A tryptophan sets the character of this site. It sits on a strand of the target, in a greasy recess it shares with phenylalanine and leucine side chains, while the surrounding helices and loops offer glutamates, an arginine and other polar groups. A binder here has to satisfy both the oily middle and the charged rim.

The target is an ester cyclase from Myxococcaceae, and the chain shown may be one domain of it. The binder is a nanobody, a single antibody domain that touches its target mainly through three loops, CDR1, CDR2 and CDR3. Everything below, structures and outcomes alike, is a plausible prediction from a structural model, and none of it has been tested in the laboratory.

Target sequence: MKTTTTLWLCVLGMLSACASVSPVERAAQQEEQNRQRARLLTEELYNLRKLDRVPELFAEDYVDHSQGAPKDVVGPALVLQQAEATFETFPDLRFDILHVVADQDLVLVHWKAAGTDPLNLDDAGKPRPLALNGHSLYRMRDGKVVESWDISDRLSPLLQRGYRVVPPQP

Starting nanobody: QVQLVESGGALVQPGGSLRLSCAASGFTISKFYIRWYRQAPGKEREWVAGMSASGGRTSYEDSVKGRFTISRDDARNTVYLQMNSLKPEDTAVYYCNVGGFFEYWGQGTQVTVSS

Computed backbone of the complex, before any changes:
Amino acid sequence: MKTTTTLWLCVLGMLSACASVSPVERAAQQEEQNRQRARLLTEELYNLRKLDRVPELFAEDYVDHSQGAPKDVVGPALVLQQAEATFETFPDLRFDILHVVADQDLVLVHWKAAGTDPLNLDDAGKPRPLALNGHSLYRMRDGKVVESWDISDRLSPLLQRGYRVVPPQP
Amino acid sequence: QVQLVESGGALVQPGGSLRLSCAASGFTISKFYIRWYRQAPGKEREWVAGMSASGGRTSYEDSVKGRFTISRDDARNTVYLQMNSLKPEDTAVYYCNVGGFFEYWGQGTQVTVSS
Repeated sequence: MKTTTTLWLCVLGMLSACASVSPVERAAQQEEQNRQRARLLTEELYNLRKLDRVPELFAEDYVDHSQGAPKDVVGPALVLQQAEATFETFPDLRFDILHVVADQDLVLVHWKAAGTDPLNLDDAGKPRPLALNGHSLYRMRDGKVVESWDISDRLSPLLQRGYRVVPPQP
Repeated sequence: QVQLVESGGALVQPGGSLRLSCAASGFTISKFYIRWYRQAPGKEREWVAGMSASGGRTSYEDSVKGRFTISRDDARNTVYLQMNSLKPEDTAVYYCNVGGFFEYWGQGTQVTVSS
């Protein structure tokens, strides 16, 4: 029945929408998944130090856009190098997530990091406290990080230790 | 206080060799991950080479693989960068650093490769 079928489709024109996720709902679901993946990354890799998770958390074409990152080293090998250096140097470093904000394929993690610094000893030879605030911005693809931009306040710990910023000589 | 002092930077001709030293004080260099970086004029600082605390794992930027070698002398508390087959694009200030998440840097040593 052509007229009945046409009327049924017009009246129930939302049937296809009711049976499928809308573009807005897909975006919201993707953003929530990206937030959860960024939280998982922070806890499993950086807090629990599970280096074997790196290949499932980072894309093979991953690039680190942070200042000083190697330009021609890509993918999980870069992450493993950076994580190994951090874990060898700061065995008690812990990250607390303050906020996680997502917009489409981007997710920003606002964190605090705290531990002790074995490279900064007190008079008794004990490591002094180390604390930093920072942000990690990740671009996500299929539950993996493909790009990142990290920034943290590295100056405040130095100033608190008595370092000074000296202006250039005239 | 942690200090890193680089030395050995010089003017060399293309194809020449140079060994950089990074003398550490205030910590035992064999207990930490040590890296070399470089910064050419007008460019961002870039990673060059690294050595794990055990000394068993070394890594290199692709453009220096086979030409540069990182090594360590634990008795002298010093890390080295042996640079062979030098090219003009290797011209930079070379820095060593220690750490990872939080880092300590030396003041650098200038390497210039030109005829």

Residues are counted straight along each chain, not by an antibody numbering scheme. In the starting model, the binder's Phe101, in CDR3, fills the recess around the target's Trp111, touching Phe90, Leu93, Phe95 and Leu132. Beside it, Phe102 covers Leu130 and Pro157. On the rim, Arg57 in CDR2 forms a salt bridge with the target's Glu84, and Tyr104 in CDR3 hydrogen-bonds to Asp117 and Arg161. Each design below is compared with the best one so far, called the parent.

The first design carries p.Phe32Tyr + p.Phe102Ile. In the parent, Phe32 in CDR1 lies against the target's Thr89, Pro118 and Leu119, while Phe102 covers Phe90, Leu130, Leu132, Arg154, Pro157 and Leu158. The design outperforms the parent in silico and takes its place. Tyr32 keeps Thr89 and Leu119, and Ile102 keeps Phe90, Leu130 and Pro157. Nearby, the backbone of Tyr33 gains a hydrogen bond to Glu88. Both new side chains touch fewer target residues than the old ones, so the contacts don't readily explain the gain, and neither mutation can claim it alone.

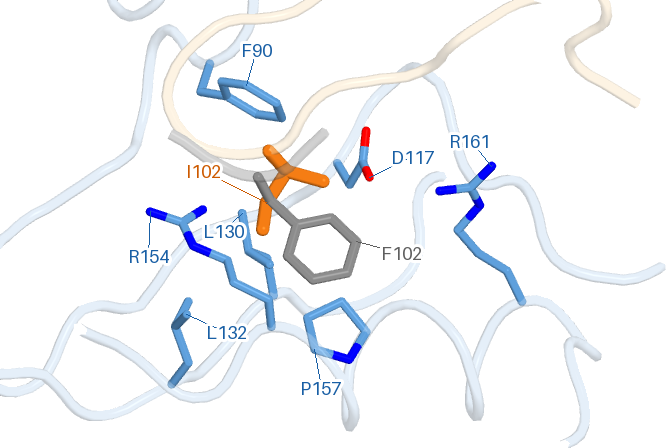
In this close-up of p.Phe102Ile, the old side chain is gray, the new one orange, and target residues including Phe90, Leu130 and Pro157 are blue. Dashes in these pictures mark polar contacts in a single prediction; the description keeps to bonds found in a majority of the models.

Next comes p.Arg35Ser + p.Ser52Gly. Arg35, in CDR1, hydrogen-bonds to the target's Gln82, and Ser52, in CDR2, lightly brushes Glu84 and Glu88. Predicted affinity decreases sharply, so the parent stays. Ser35 has no lasting contact with the target, and Gly52 only grazes Glu88. Tyr33 also loses its backbone bond to Glu88 and its packing on both glutamates, while Trp105 gains a backbone bond to Tyr163. Serine is probably too short to do what arginine does beside Gln82.

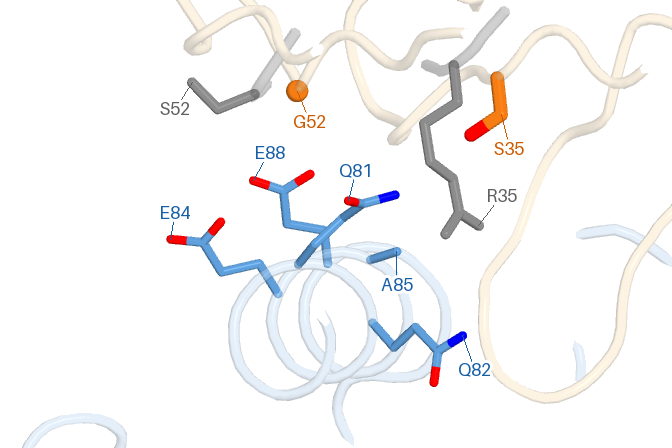
p.Arg35Ser and p.Ser52Gly, shown with the target's Gln82, Glu84 and Glu88.

The next design tests p.Gly100Leu + p.Tyr104Phe, both in CDR3. The backbone of Gly100 hydrogen-bonds to the target's Gln82. Tyr104 bonds to Asp117 and also rests on Leu119 and Arg161. The pair underperforms the parent in silico by a wide margin, and the model finds no placement reliable enough to read new contacts from. One likely cost is at 104, since phenylalanine has no hydroxyl with which to keep the bond to Asp117.

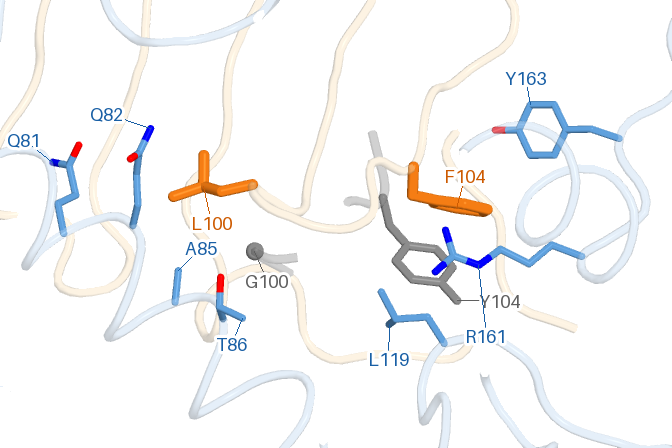
p.Gly100Leu and p.Tyr104Phe, with Gln82, Thr86, Leu119 and Arg161 of the target.

With p.Arg57His + p.Gly100Lys, one mutation falls in CDR2 and the other in CDR3. Arg57 holds the salt bridge to the target's Glu84, and Gly100 offers its backbone to Gln82. Predicted affinity drops steeply and the parent is kept. The new side chains can't be placed with any confidence. Histidine is shorter than arginine and mostly uncharged at neutral pH, which would plausibly weaken the pairing with Glu84.

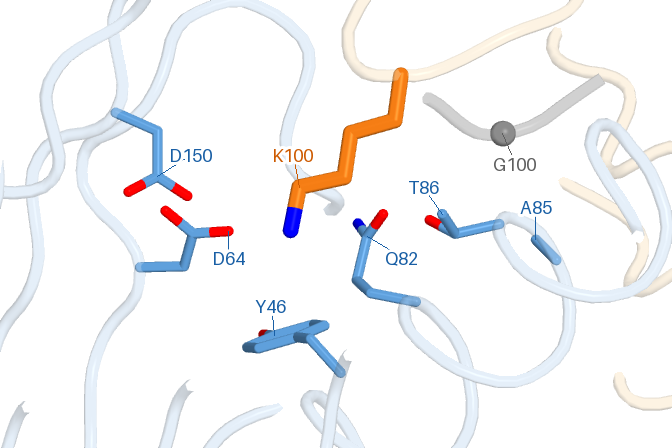
p.Gly100Lys, drawn near the target's Gln82, Ala85 and Thr86.

Now p.Tyr33Phe + p.Gly100His. Tyr33, in CDR1, packs against the target's Gln81, Glu84, Ala85 and Glu88, and its backbone bonds to Glu88. Gly100 again makes its backbone bond to Gln82. In silico, the design falls far short of the parent, which remains in place. Its modelled pose is too uncertain to interpret. The bulky histidine ring, where glycine has no side chain at all, may be hard to fit.

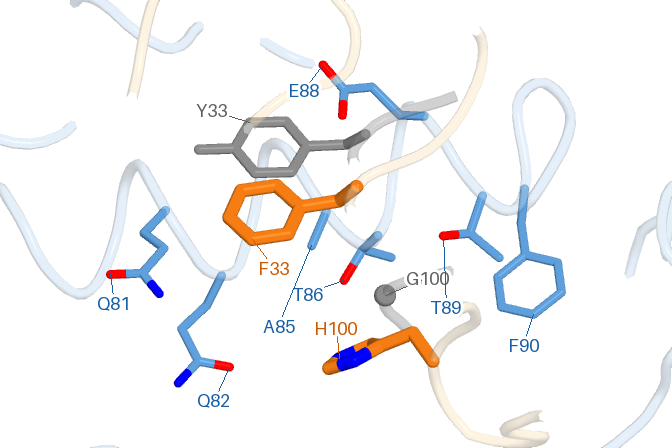
p.Tyr33Phe and p.Gly100His, beside Gln82, Ala85, Thr86 and Glu88 of the target.

The following design has p.Phe27Leu + p.Gly99Arg. Phe27, in CDR1, leans on the target's Leu119. Gly99, in CDR3, lies close to Ala85, Thr86, Thr89 and Phe90 with only light contact. The prediction is much poorer than for the parent, which carries on unchanged, and no dependable contacts emerge. A long, charged arginine probably sits badly so close to Ala85 and Phe90.

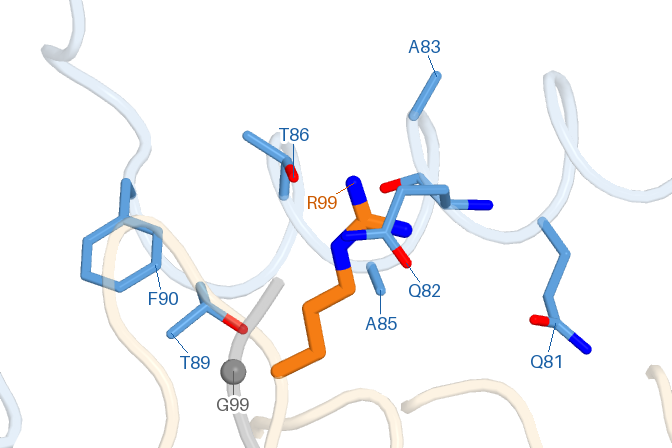
p.Gly99Arg laid onto the earlier design's pose, near the target's Ala85, Thr86, Thr89 and Phe90.

CDR2 is the focus of p.Ala53Arg + p.Ser59Gln. Ala53 uses its backbone to bond to the target's Glu88, and Ser59 skims Gln81. Predicted affinity decreases, though less drastically than in the designs that lose their pose, and the parent stands. Arg53 keeps the backbone bond and packs on Glu88, while Gln59 makes light contact with Leu80, Gln81 and Glu84. Tyr104 also gains a bond to Arg161. Against this, the backbone bonds from Tyr33 to Glu88 and from Gly100 to Gln82 disappear, as does a salt bridge between the binder's Glu44 and the target's Lys71. Those losses may outweigh the local gains: arginine has the right charge for Glu88, yet no salt bridge forms in the model.

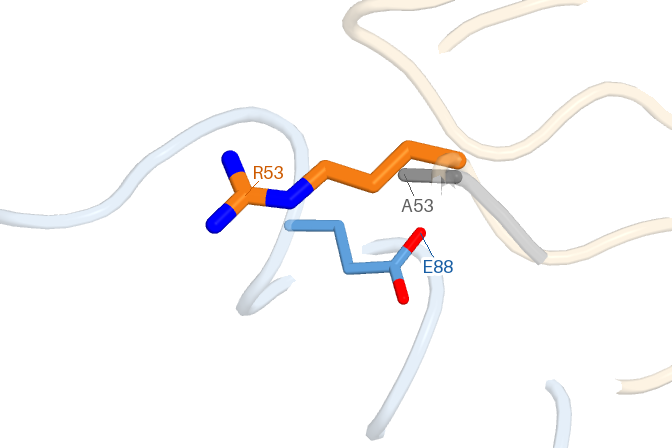
p.Ala53Arg and the target's Glu88.

In p.Lys31His + p.Gly99Val, the CDR1 residue Lys31 only just reaches the target's Glu88, and Gly99 has its slight contacts with Ala85, Thr86, Thr89 and Phe90. The result is a large predicted loss, with the parent retained and no clear binding pose. Valine is greasy enough for these neighbors, so its added bulk at 99 is the likelier difficulty.

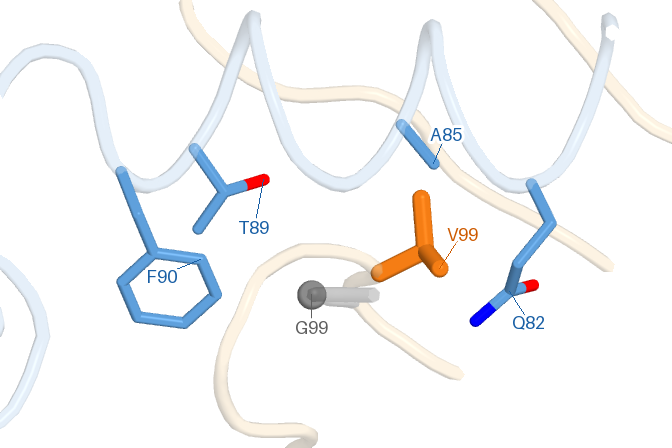
p.Gly99Val laid onto the earlier design's pose, with Gln82, Ala85, Thr89 and Phe90 of the target.

The next pair, p.Val98Glu + p.Gly100Glu, places two acids in CDR3. Val98 packs on the target's Leu119, and Gly100 bonds through its backbone to Gln82. The design trails the parent badly in silico, so nothing is carried forward, and the model gives no trustworthy view of either glutamate. A charged side chain is a poor match for greasy Leu119, which is one probable cause.

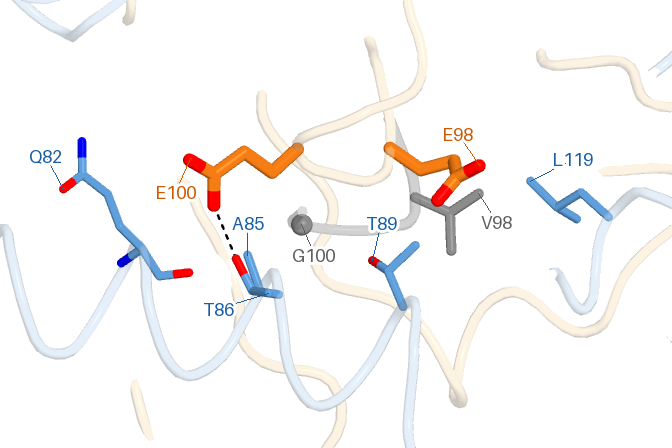
p.Val98Glu and p.Gly100Glu, with the target's Gln82, Thr86 and Leu119.

Then p.Gly99Asn + p.Ile102Leu. Gly99 has the same faint contacts as before, while Ile102 covers the target's Phe90, Leu130 and Pro157. Predicted affinity falls heavily and the parent survives. With no settled pose, the contacts can't explain the result. Isoleucine and leucine are equally greasy and the same size, so polarity offers no reason to blame position 102.

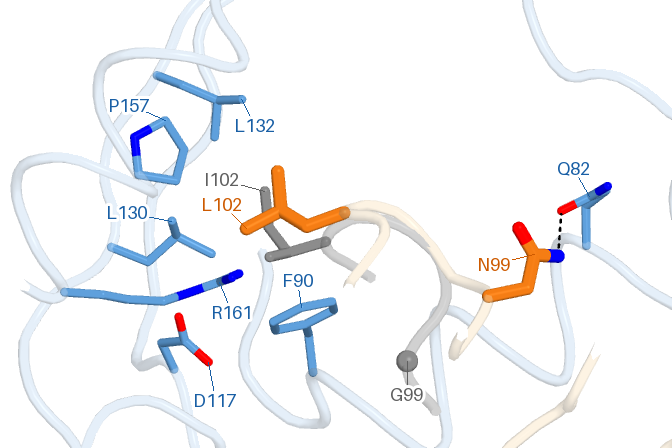
p.Gly99Asn and p.Ile102Leu, near Gln82, Phe90, Leu130 and Pro157 of the target.

The recess itself is tested by p.Phe101Val + p.Tyr104Glu. Phe101 packs on Thr86, Phe90, Leu93, Phe95, Trp111, Ala113, Leu130 and Leu132 of the target, and its backbone bonds to Thr86 and Arg154. Tyr104 bonds to Asp117 and packs there and on Leu119 and Arg161. The design does far worse than the parent in silico, and the parent holds. Val101 retains only Thr86 and Phe90, plus the backbone bond to Thr86. Glu104 forms a salt bridge with Arg161 and a hydrogen bond to Tyr163, but the bonds from Arg35 and Gly100 to Gln82 are gone. Valine is probably too small to fill the space around Trp111.

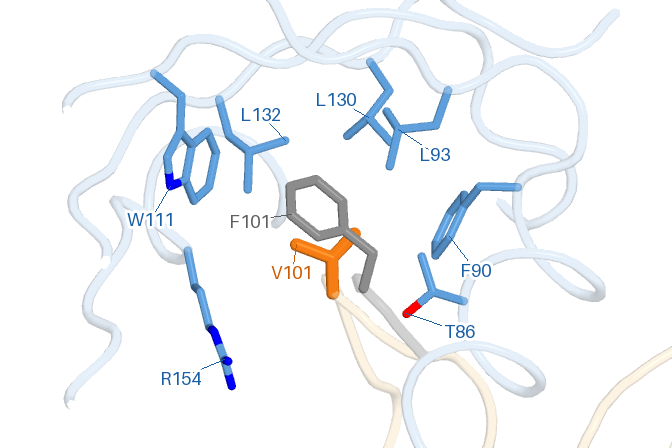
p.Phe101Val, with Phe90, Leu93, Trp111 and Leu132 of the target.

Another design combines p.Ile102Leu + p.Tyr104Asp. Ile102 touches the target's Phe90, Leu130 and Pro157, and Tyr104 has its bond to Asp117 and its packing on Leu119 and Arg161. Predicted affinity again decreases by a large amount, leaving the parent as it was. Leu102 keeps Phe90 and Pro157, loses Leu130, and reaches Arg154 and Arg161. Asp104 makes a salt bridge with Arg161 and packs on Tyr163. Tyr37 and Trp47 pick up contacts with the target's loops, while Tyr33 loses its packing on Glu84 and Glu88, and Arg35 its bond to Gln82. Aspartate carries the same negative charge as Asp117, a likely drawback where tyrosine had bonded.

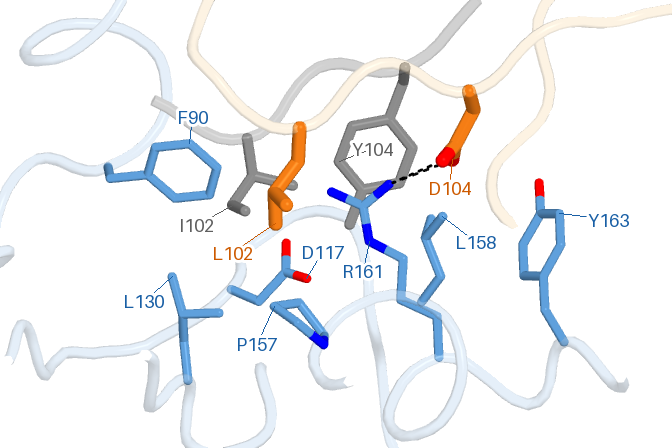
p.Ile102Leu and p.Tyr104Asp, with Leu130, Pro157, Arg161 and Tyr163 of the target.

The pair p.Arg35Asn + p.Gly100Leu involves two residues that both bond to the target's Gln82, Arg35 as a hydrogen-bonding partner from CDR1 and Gly100 through its backbone. The design underperforms strongly in silico, and the parent stays. No reliable new contacts can be read. Asparagine is polar but much shorter than arginine, so lost reach is a reasonable suspicion.

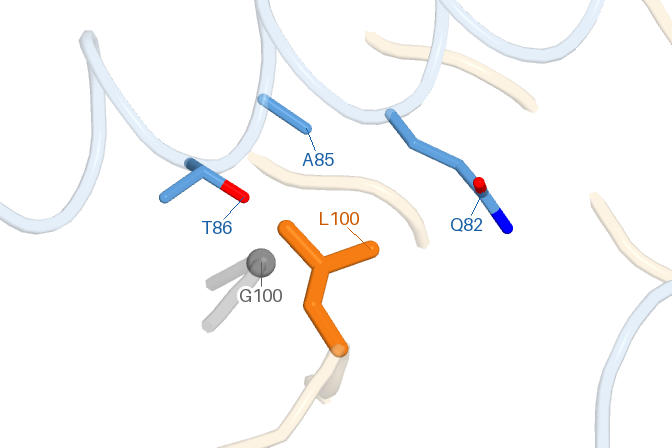
p.Gly100Leu, beside the target's Gln82, Ala85 and Thr86.

In p.Ala53Tyr + p.Phe101Tyr, Ala53 bonds through its backbone to the target's Glu88, and Phe101 occupies the recess around Trp111. The predicted loss is large, the parent is unchanged, and the pose is unresolved. Tyrosine nearly matches phenylalanine in size, so the likelier trouble at 101 is a polar hydroxyl among greasy neighbors.

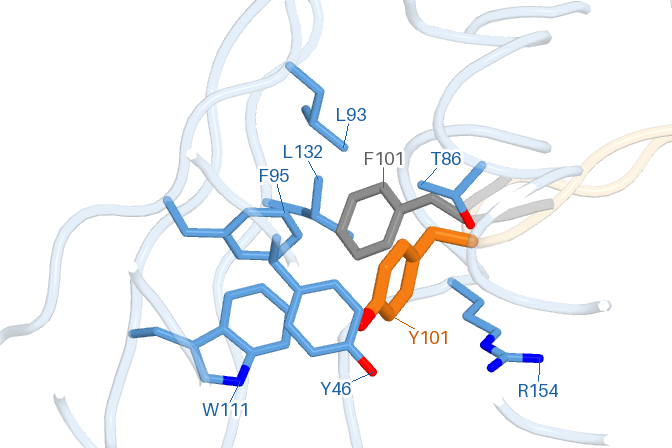
p.Phe101Tyr, with the target's Phe95, Trp111, Leu132 and Arg154.

The next design brings p.Ile34Met + p.Gly100Ala. Ile34, in CDR1, has no lasting contact with the target, and Gly100 makes its backbone bond to Gln82. Predicted affinity increases, and this design becomes the parent. Met34 still makes no steady contact, while Ala100 packs on Thr86. Trp47 gains Pro70 and Val73, and Ala53 now packs on Glu88. Several bonds vanish, including those from Arg35 and residue 100 to Gln82, so neither is indispensable in the model. Alanine adds only a small methyl group, which the space near Thr86 seems to accept, though the two mutations aren't separated.

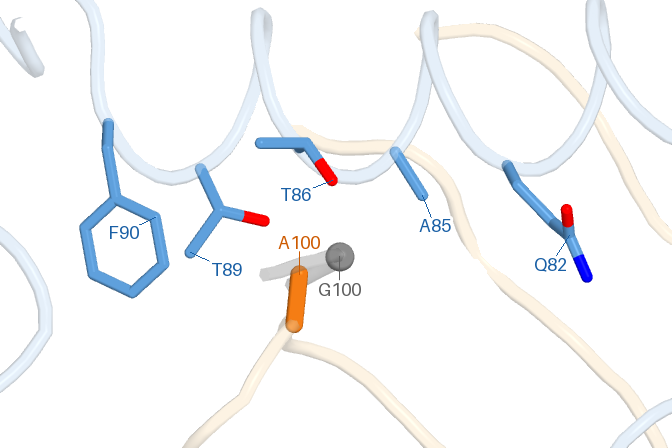
p.Gly100Ala, near Gln82, Ala85 and Thr86 of the target.

Back in CDR2, p.Ser52Asn + p.Gly56Ser follows. Ser52 has only slight contact with the target's Glu84 and Glu88, and Gly56 has none that lasts. The design outperforms its parent in silico and replaces it. Asn52 hydrogen-bonds to Glu84 and packs on it, whereas Ser56 still touches nothing steadily. Asparagine's longer polar side chain likely helps it engage Glu84, though a contribution from Ser56 can't be excluded.

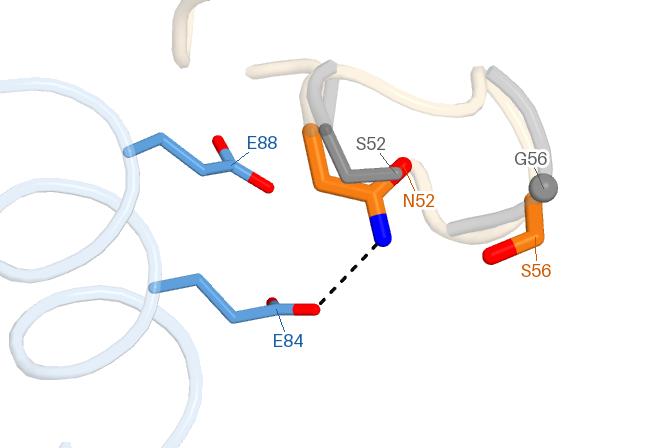
p.Ser52Asn and p.Gly56Ser, with the target's Glu84 and Glu88.

Next is p.Ala53Tyr + p.Tyr104Asp. In this parent, Ala53 bonds through its backbone to the target's Glu88 and packs on it, while Tyr104 packs on Leu119 and hydrogen-bonds to Arg161. Predicted affinity decreases severely, and the parent remains. Tyr53 reproduces both of alanine's contacts. Asp104 forms a salt bridge with Arg161 but no longer covers Leu119, and Asn52 loses its bond to Glu84. Small, charged aspartate is a poor substitute for tyrosine's greasy ring against Leu119, which may account for part of the loss.

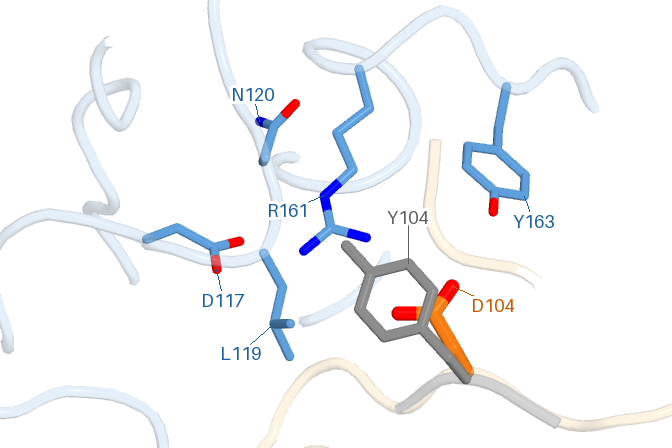
p.Tyr104Asp, with Asp117, Leu119, Arg161 and Tyr163 of the target.

Then comes p.Phe101Gly + p.Ile102Val. Phe101 packs on the target's Phe90, Phe95, Trp111, Leu132, Ser152 and Arg154, and Ile102 on Pro157. The design ranks far below the parent in silico, so the parent is kept. Gly101 makes no steady contact, and Val102 shifts to Arg154. Glu103 gains a salt bridge with Arg161, while Ala100 loses Thr86. Glycine has no side chain to fill the recess, the most probable source of the loss.

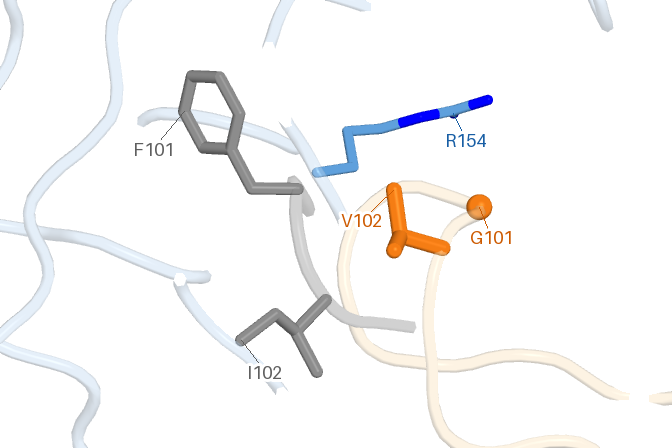
p.Phe101Gly and p.Ile102Val, with the old binder laid onto the new pose beside the target's Arg154.

The best design overall is therefore the parent that carries p.Phe32Tyr + p.Ile34Met + p.Ser52Asn + p.Gly56Ser + p.Gly100Ala + p.Phe102Ile. Its predicted affinity is far higher than the starting nanobody's, and its modelled interface is confident.

Final nanobody: QVQLVESGGALVQPGGSLRLSCAASGFTISKYYMRWYRQAPGKEREWVAGMNASGSRTSYEDSVKGRFTISRDDARNTVYLQMNSLKPEDTAVYYCNVGAFIEYWGQGTQVTVSS

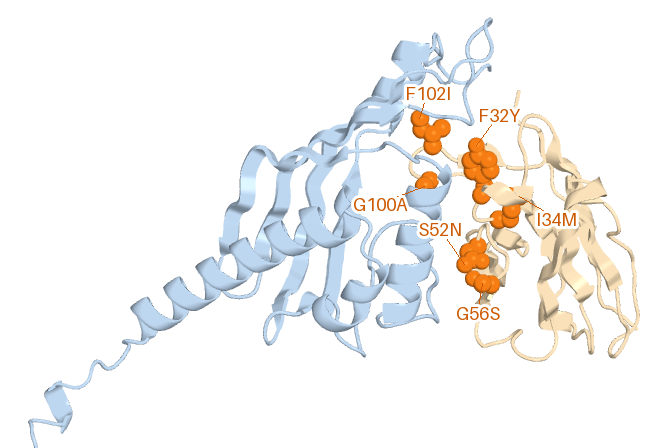
The whole final complex, with the target in pale blue, the binder in pale orange, and the side chains that differ from the start as orange spheres.

What does this target want from a binder? Above all, the predictions favor a large, purely greasy aromatic in the recess around Trp111. Phenylalanine at 101 does this job, and designs with valine, tyrosine or glycine there all fall far behind, although each carries a second mutation. Next door, isoleucine at 102 suits Pro157 in the final model; leucine and valine appear only in poorer pairs, so the case against them is weaker.

At 104, the predictions favor tyrosine, whose ring covers Leu119 while its polar end serves Arg161. Phenylalanine, glutamate and aspartate all occur in much weaker designs, and a salt bridge to Arg161 doesn't rescue the two acids. Val98 and Phe27 also rest on Leu119, which favors greasy side chains there.

The glutamates on the target's helix call for polar or positively charged partners: arginine at 57 and asparagine at 52 for Glu84, and the backbone of residue 53 for Glu88. Extra size at 53 brings no predicted benefit in the pairs tried.

Finally, the tight stretch of CDR3 at 99 and 100 favors very small residues. Glycine stays at 99, alanine is accepted at 100, and every design with something larger at either position does far worse. Because the mutations were always made in pairs, these are leanings rather than proofs, and single changes would be the natural way to test them.